# Editing a nanobody against an Actinoplanes Atu4866 domain-containing protein

The target is an Atu4866 domain-containing protein from Actinoplanes.

Target sequence: MRFHRHVDTTDLDAAGVPVGPWLSADGTVRLDIKTDGTYVGKVLGRKRPARGTYHLEDGVLTLDDDSGLHTPVTVRGDALEMAGHRLGRVAL

Starting nanobody, numbered sequentially: EVQLVESGGGLVQPGGSLRLSCAASGRTSGILAMAWFRQAPGQEREFVAGITLRGGLTLYADSVRGRFTNSRDNSKNTLYLQMNSLRAEDTAVYYCAAIRDDYDDETGYGYLSAYWGQGTLVTVSS

Backbone model:
């Protein structure tokens, strides 16, 4: 018996970062949080993804968009909350 | 380029059941998720149920959780919505959607696109 899943079932890496792909319940927001300290966010209807880095401080993950905007992300159990969206992890 | 065709709508009594189908064709590669949305007269279109193509994660609106079941066949080209314990407030046109990860050659960016079916009417009435 072997398991080939690369996604942590706890939804966090060792530093508490929720790495991996996330999708909103209605499919309109996708967030990819990467192990290299970057992220990509996509919103249905927008042709340009949000891109940038992130940092974790006092249990709050902040997305630092290349434009200079800062978006807090809250980890709540198996979900993320960001900008009024609830995101669930998508399996690979 | 993605075509979605819904079927299975109709008139049913409160407490009854219906099964909706959505057949996808065309450029189905790159689809991340398929979902059902619904729109009642005078209301905005609202999410009902979704399923991701990789891993099969299902998500439901609170108003339908426990009553509706989203599923797809092994080919992932057909999405089903089993609707049980139907109520008058479930009356709506039900739309199938496919969410695709697309690429814009001119900008070099990826983006999300939605493709929509024509809708199928569900009427729950005594």
């Amino acid at each position: 018996m072997r398991f080939h899943r690369h996604v942590d079932t706890t939804d966090l890496d060792a530093a508490g970062v929720p790495v991996g792909p996330w999708l909103s319940a209605d499919g309109t927001v996708r967030l990819d949080i990467k192990t290299d300290g970057t992220y990509v966010g996509k919103v249905l209807g927008r042709k340009r993804p949000a891109r940038g880095t992130y940092h974790l401080e006092d249990g709050v993950l902040t997305l630092d968009d290349d434009s200079g905007l800062h978006t807090p992300v809250t980890v709540r159990g198996d979900a993320l909350e960001m900008a009024g969206h609830r995101l669930g992890r998508v399996a690979l | 380029e993605v075509q979605l065709v819904e079927s299975g709508g109709g008139l049913v009594q409160p407490g009854g059941s219906l099964r909706l189908s959505c057949a996808a064709s065309g450029r189905t590669s790159g689809i991340l998720a398929m979902a059902w949305f619904r729109q009642a007269p005078g209301q905005e279109r609202e999410f009902v149920a979704g399923i991701t193509l990789r891993g099969g994660l299902t998500l439901y609106a609170d108003s339908v959780r426990g009553r509706f079941t989203n599923s797809r066949d092994n080919s992932k080209n057909t999405l089903y919505l089993q609707m049980n314990s139907l109520r008058a407030e479930d009356t709506a046109v039900y739309y199938c959607a496919a969410i695709r990860d697309d690429y814009d050659d001119e900008t070099g960016y990826g983006y999300l696109s939605a493709y929509w079916g024509q809708g199928t009417l569900v009427t729950v009435s005594s």

All structures here are computer models, and every binding effect is predicted from them rather than measured.

## Step 1: D101I, D104Y, Y109F and L112F

This variant will presumably bind far more weakly than the reference, which is the starting design. In CDR3, D101 and D104 form salt bridges with target K42 and K47, Y109 rests against target R48 and P49, and L112 against target K42 and L44. The edits remove both acids and enlarge the leucine. The variant has no reliable pose, so the cause is uncertain, and it is dropped.

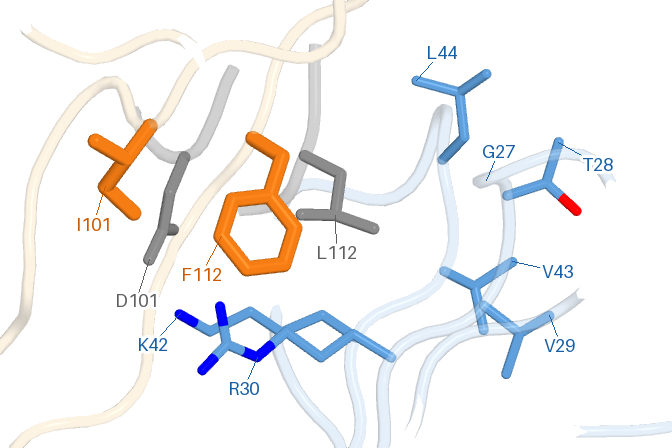
L112F and D101I laid onto the earlier pose near target R30, K42 and L44, with old side chains gray, new ones orange and target residues blue. In every panel, a dashed line is a polar contact in that particular model; only those that persist from model to model count as bonds in the text.

## Step 2: L57W and L112G

The predicted effect of this pair, judged against the reference, is a large reduction in binding. L57 in CDR2 touches target V90, and tryptophan needs more room. Glycine at 112 removes the side chain that meets target K42 and L44, plausibly leaving a gap. The modelled complex is too uncertain to separate these effects, and the reference stays.

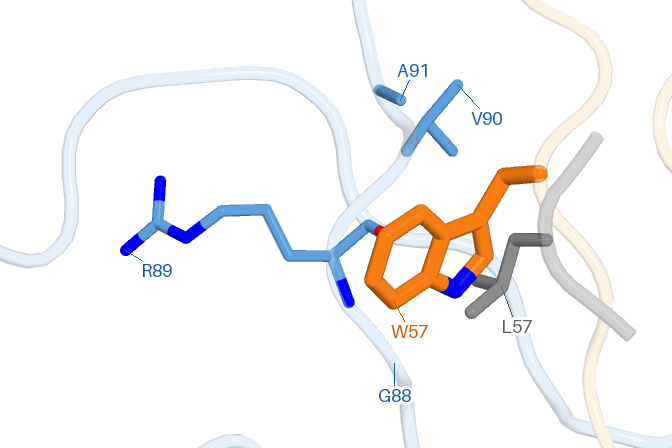
L57W with target G88, R89, V90 and A91.

## Step 3: L112M and S113P

These edits seem to diminish predicted affinity sharply. Methionine is hydrophobic, like L112, but unbranched and more flexible. S113 only grazes target L44, yet proline there constrains the backbone and could displace its neighbor. No dependable pose emerges to test this idea, and neither edit is kept.

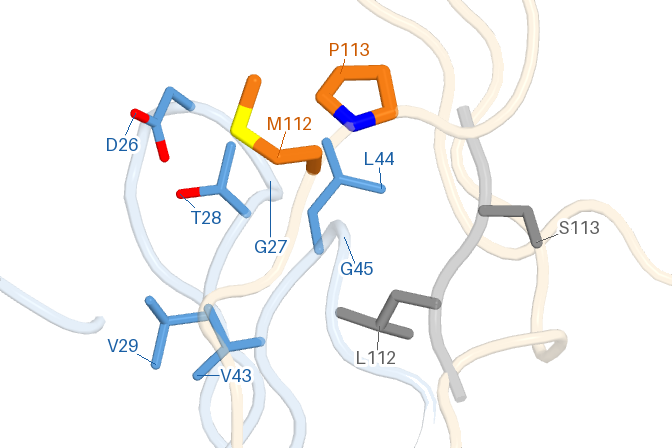
L112M and S113P laid onto the earlier pose near target T28, V43 and L44.

## Step 4: D104M and G110D

Modelling this pair suggests much poorer binding to the target. Methionine cannot maintain the salt bridge from D104 to target K47. G110 lies at the edge of target K42, K47 and P49, where an acid looks attractive, but the loop may need glycine's small size or flexibility. The variant cannot be placed reliably and is discarded.

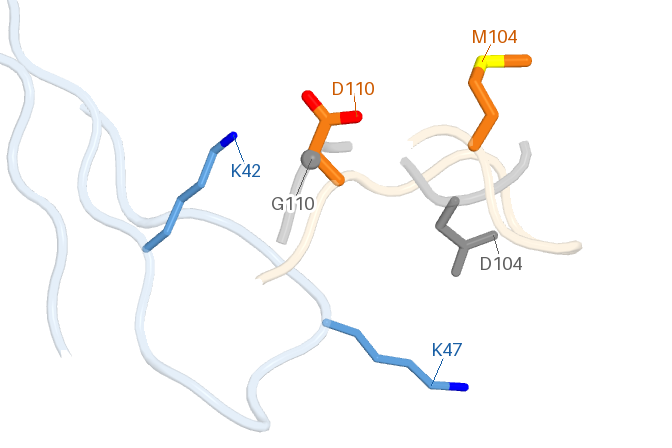
G110D and D104M with target K42 and K47.

## Step 5: T52Y, Y111F, S113I and A114W

Computed against the reference, this set is strongly negative for binding. T52 in CDR2 touches target V90, Y111 lies against target K47, and S113 and A114 sit by target L44. Three small side chains become bulky, so crowding is a reasonable guess, although no trustworthy pose confirms it. The reference is unchanged.

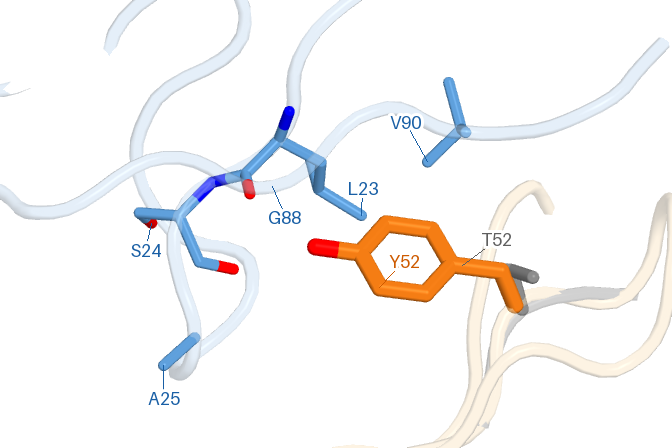
T52Y laid onto the earlier pose near target L23, A25 and V90.

## Step 6: L59Q and S113D

There is reason to expect that these edits make binding neither stronger nor weaker. L59 in CDR2 sits against target A25, whereas glutamine only brushes A25 and R86. D113, like the serine, hardly reaches target L44. L112 gains contact with target V43, while L32 in CDR1 loses target R30. These shifts may offset one another, and the pair is not adopted.

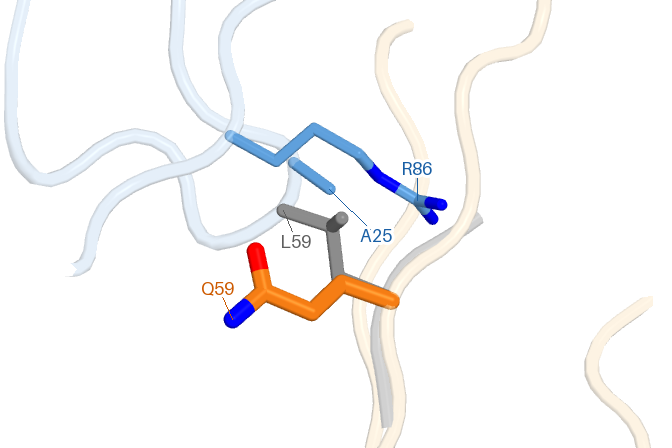
L59Q with target A25 and R86, the old binder laid onto the new pose.

## Step 7: Y109F and Y111R

This variant will presumably bind on par with the reference. F109 keeps a ring against target P49 and trades target R48 for R51, suggesting that the hydroxyl is dispensable here. R111 still lies along target K47, though D104 loses its salt bridge to that lysine. T107 and L112 pick up target R48 and V43, respectively, and L32 loses target R30. The reference stays.

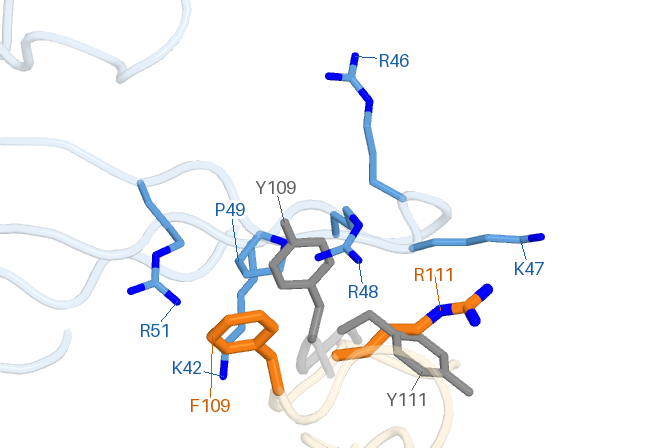
Y109F and Y111R with target K47, R48, P49 and R51.

## Step 8: T52W, R54M, D101S and L112F

The computed effect of these edits on binding is a steep reduction. Larger rings replace T52, beside target V90, and L112, beside target K42 and L44. R54, which touches target L92, loses its charge, and S101 cannot form a salt bridge with target K42. Without a credible pose, no single edit can be blamed, and all are dropped.

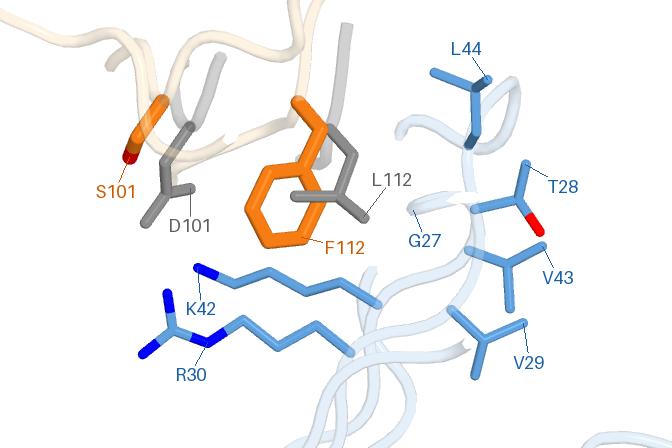
L112F and D101S laid onto the earlier pose near target R30, K42 and L44.

## Step 9: G55P and I99T

This pair seems to enhance predicted affinity greatly. G55 in CDR2 only skims target A91, while proline sets its ring against target V90 and may stiffen the loop. In CDR3, T99 keeps the isoleucine's contact with target G27 and adds a hydrogen bond to its backbone, the only polar partner a glycine offers.

Nearby, R54 gains a backbone-to-backbone hydrogen bond with target A91, T52 reaches target L23 and L57 meets target G88, although L32 loses target R30. Either edit or both may be responsible, and the variant becomes the reference.

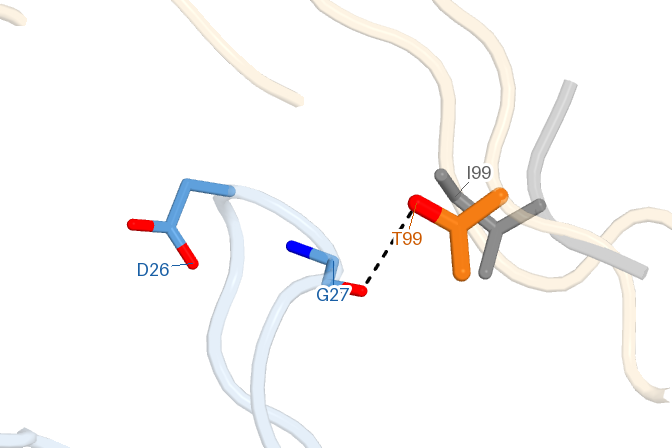
I99T with target D26 and G27.

## Step 10: L57W, D101L, D102E and S113D

Modelling these edits suggests better binding to the target. Where L57 touches target G88, tryptophan spreads across target A25, R86, L87 and G88 and hydrogen-bonds to target D78. Its broad ring and NH group appear to suit this patch, which points toward L112G, or the earlier background, as the trouble in step 2.

L101 gives up the reference's salt bridges to target R30 and K42 but rests against K42, whose long side chain is largely hydrocarbon. Position 102 has no steady contact before or after, and 113 still only grazes target L44. L59, D104 and L112 gain contact with target R86, K47 and V43, respectively, while L32 loses target L23 and T52 loses target A25. All four edits enter the reference.

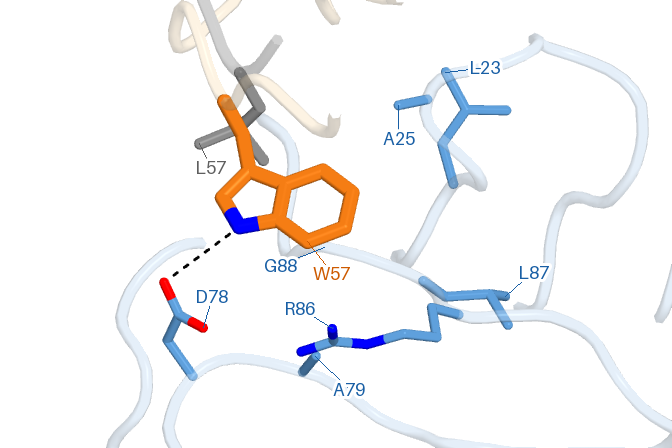
L57W with target A25, D78, R86, L87 and G88.

## Step 11: L59F and Y109T

Computed against the new reference, this pair is strongly negative for binding. Y109 now lies against target P49 and R51 and hydrogen-bonds to R51, contacts that threonine is probably too short to keep. F59 adds bulk where leucine meets target A25 and R86. The pose becomes uncertain, and both edits are rejected.

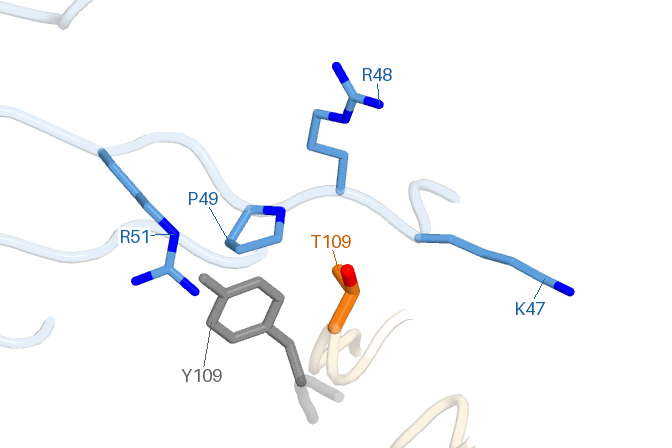
Y109T with target R48, P49 and R51.

## Step 12: G50Y and Y109V

There is reason to expect that these edits make binding much weaker. G50 sits just within reach of target A25 and may have no room for a ring. Valine at 109 offers neither tyrosine's flat face for target P49 nor its hydroxyl for target R51. No reliable complex distinguishes these explanations, and the reference stands.

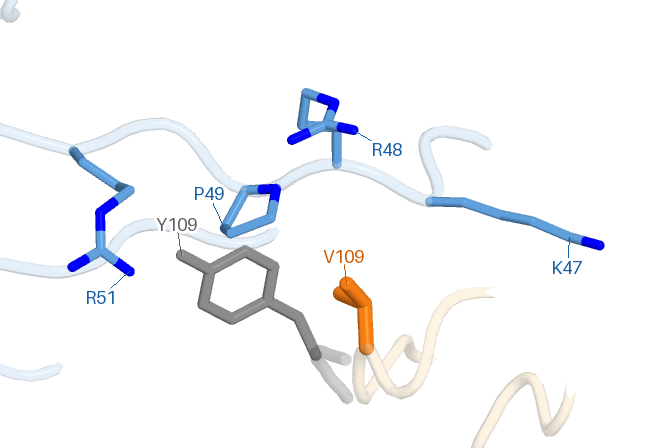
Y109V laid onto the earlier pose near target P49 and R51.

## Step 13: A33P and L59N

This variant will presumably bind far more weakly than the reference. A33 in CDR1 lightly touches target L23, S24, A25 and G27, and proline could distort the backbone there. Asparagine puts a short polar group where L59 meets target A25 and R86. With no settled pose, both ideas remain guesses, and the pair is dropped.

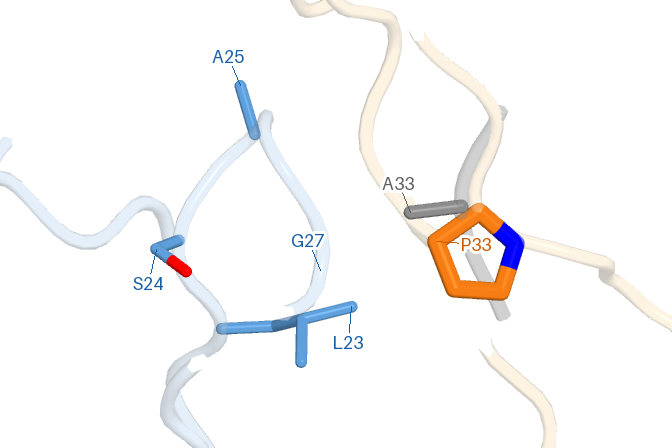
A33P laid onto the earlier pose near target L23, S24, A25 and G27.

## Step 14: L32M, P55E, T99Y and A114R

The predicted effect of this set on binding is a large reduction. It removes both the proline against target V90 and the threonine bonded to target G27, a plausible cause. It also puts a long, charged side chain beside target L44 and alters L32, which only skims target L23 and R30. The variant has no dependable pose and is discarded.

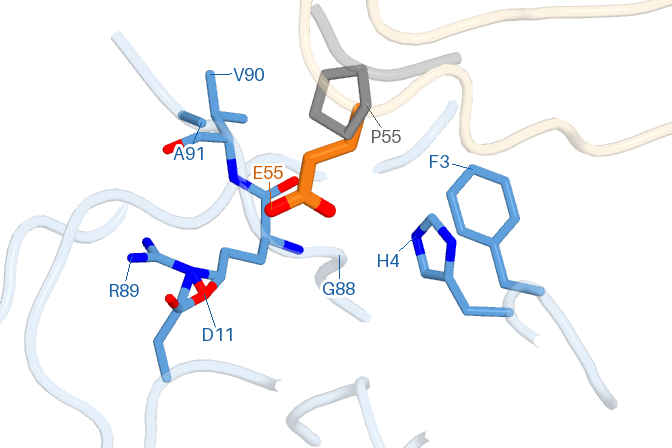
P55E with target G88, R89, V90 and A91.

## Step 15: L59Q and D113Q

These edits seem to enhance predicted affinity. Q59 keeps the leucine's contact with target A25 and hydrogen-bonds to target R86, a good partner for an amide oxygen. Q113 remains marginal to target L44, but neighboring L112 gains target T28 and R30.

The same L59Q makes no such bond in step 6, so its value may depend on surroundings that now include W57. Losing the charge at 113 could also contribute. This variant becomes the reference.

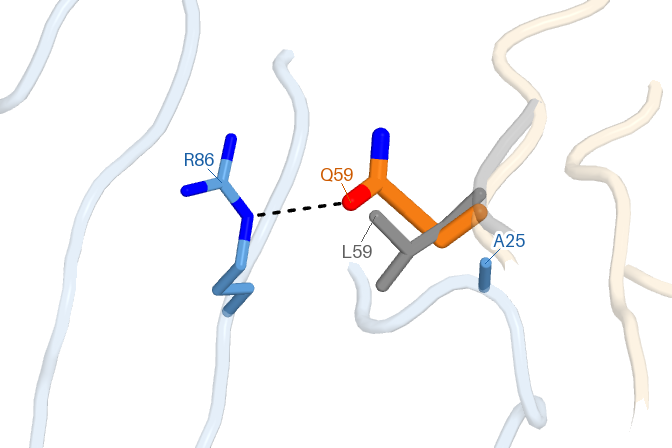
L59Q with target A25 and R86.

## Step 16: G50S and Y109E

Modelling this pair suggests much poorer binding to the target. S50 adds a hydrogen bond to the backbone of target A25, and E109 keeps contact with target P49 while forming a salt bridge with target R51.

However, I51 loses its backbone-to-backbone hydrogen bond with target A25, Q59 its bond to target R86, and L112 its contact with target R30, although L32 regains target L23. Serine may push CDR2 out of place, or the missing ring at 109 may outweigh the new charge pair. Neither edit is kept.

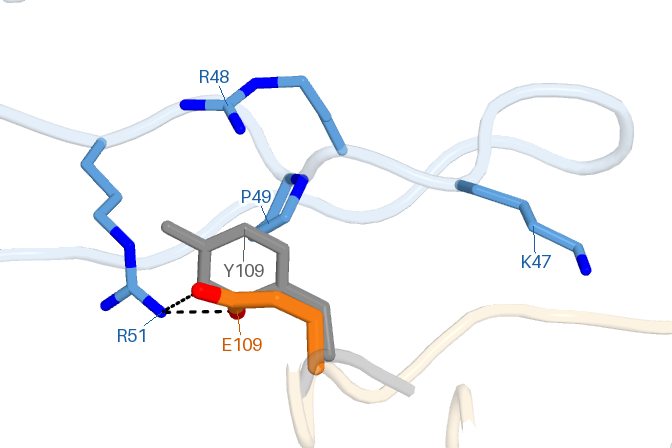
Y109E with target P49 and R51.

## Step 17: L32P, R54K, L112S and Q113R

Computed against the reference, this set is strongly negative for binding. L112 now nestles among target T28, V29, R30, K42, V43 and L44, a space that small, polar serine is unlikely to fill. R54 lies against target A91 and bonds to it through the backbone, which lysine could also do. Positions 32 and 113 have only glancing contacts. L112S is thus the leading suspect, but no reliable pose confirms it, and the reference stays.

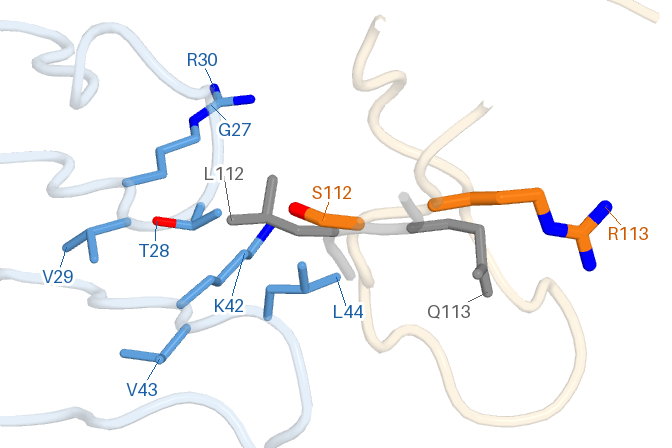
L112S and Q113R with target T28, R30, K42, V43 and L44.

## Step 18: T99D, D104S, Y109F and G110L

There is reason to expect that these edits make binding much weaker. Aspartate lacks the hydroxyl that T99 can offer the backbone of target G27, and leucine may crowd the space between G110 and target K42 and K47. D104 now hardly reaches K47. F109 cannot hydrogen-bond to target R51, though it is tolerated in step 7. The variant cannot be placed with confidence and is dropped.

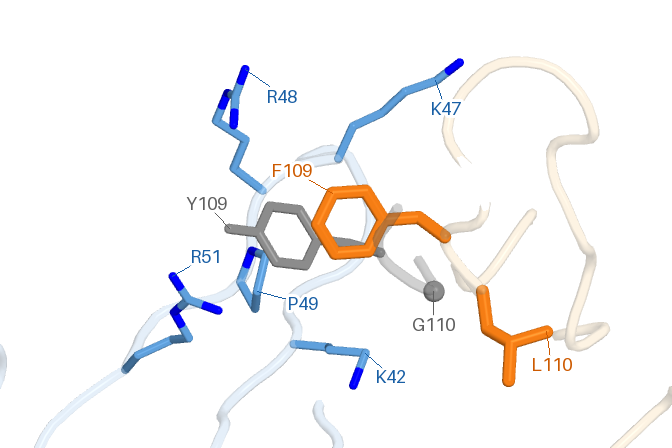
Y109F and G110L laid onto the earlier pose near target K42, K47, P49 and R51.

## Step 19: L32F and G50N

This variant will presumably bind far more weakly than the reference. L32 only skims target L23 and R30, and G50 only skims target A25, so their contacts explain little, and the variant has no credible pose. As with tyrosine and serine, a side chain at 50 may simply not fit. Both edits are rejected.

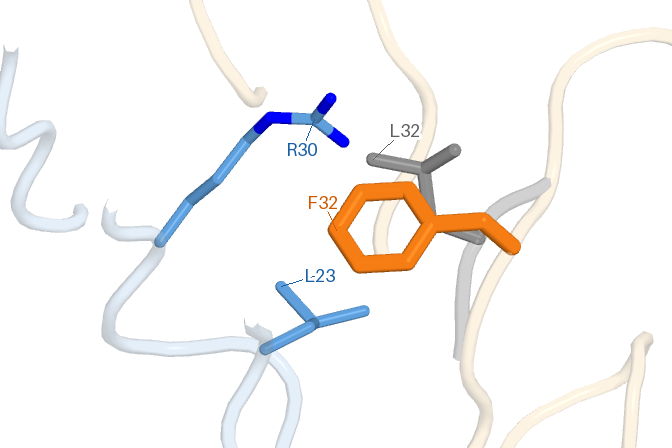
L32F laid onto the earlier pose near target L23 and R30.

## The best design and what the target wants

The best design is the reference from step 15, carrying G55P, L57W, L59Q, I99T, D101L, D102E and S113Q. Its interface is confidently modelled, and it is predicted to bind far better than the starting nanobody.

Final sequence: EVQLVESGGGLVQPGGSLRLSCAASGRTSGILAMAWFRQAPGQEREFVAGITLRPGWTQYADSVRGRFTNSRDNSKNTLYLQMNSLRAEDTAVYYCAATRLEYDDETGYGYLQAYWGQGTLVTVSS

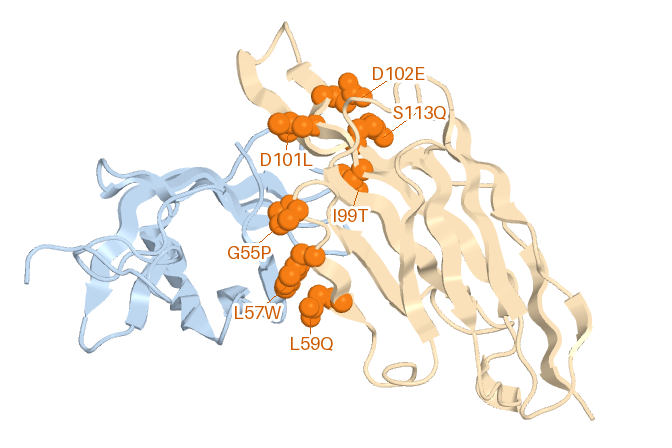
The whole final complex, with the target pale blue, the binder pale orange and side chains that differ from the start as orange spheres.

In CDR2, the predictions favor proline at 55 against target V90, tryptophan at 57 across target R86 to G88 and bonded to target D78, and glutamine at 59 bonded to target R86. The backbones of binder I51 and R54 pair with target A25 and A91, while framework F47 rests against target D26.

In CDR3, they favor a small hydrogen-bond donor at 99 for target G27, an aromatic ring at 109 for target P49 and R51, and leucine at 112 among target T28 to R30 and K42 to L44. Target K42 and K47 accept close packing from L101 and Y111, so the starting salt bridges appear dispensable. Position 113 tolerates several polar residues.

The predictions argue against replacing binder L112, removing the ring at 109, adding side chains at G50 or G110, and enlarging T52 or A114. Because every edit comes with others, these preferences are inferences from combinations.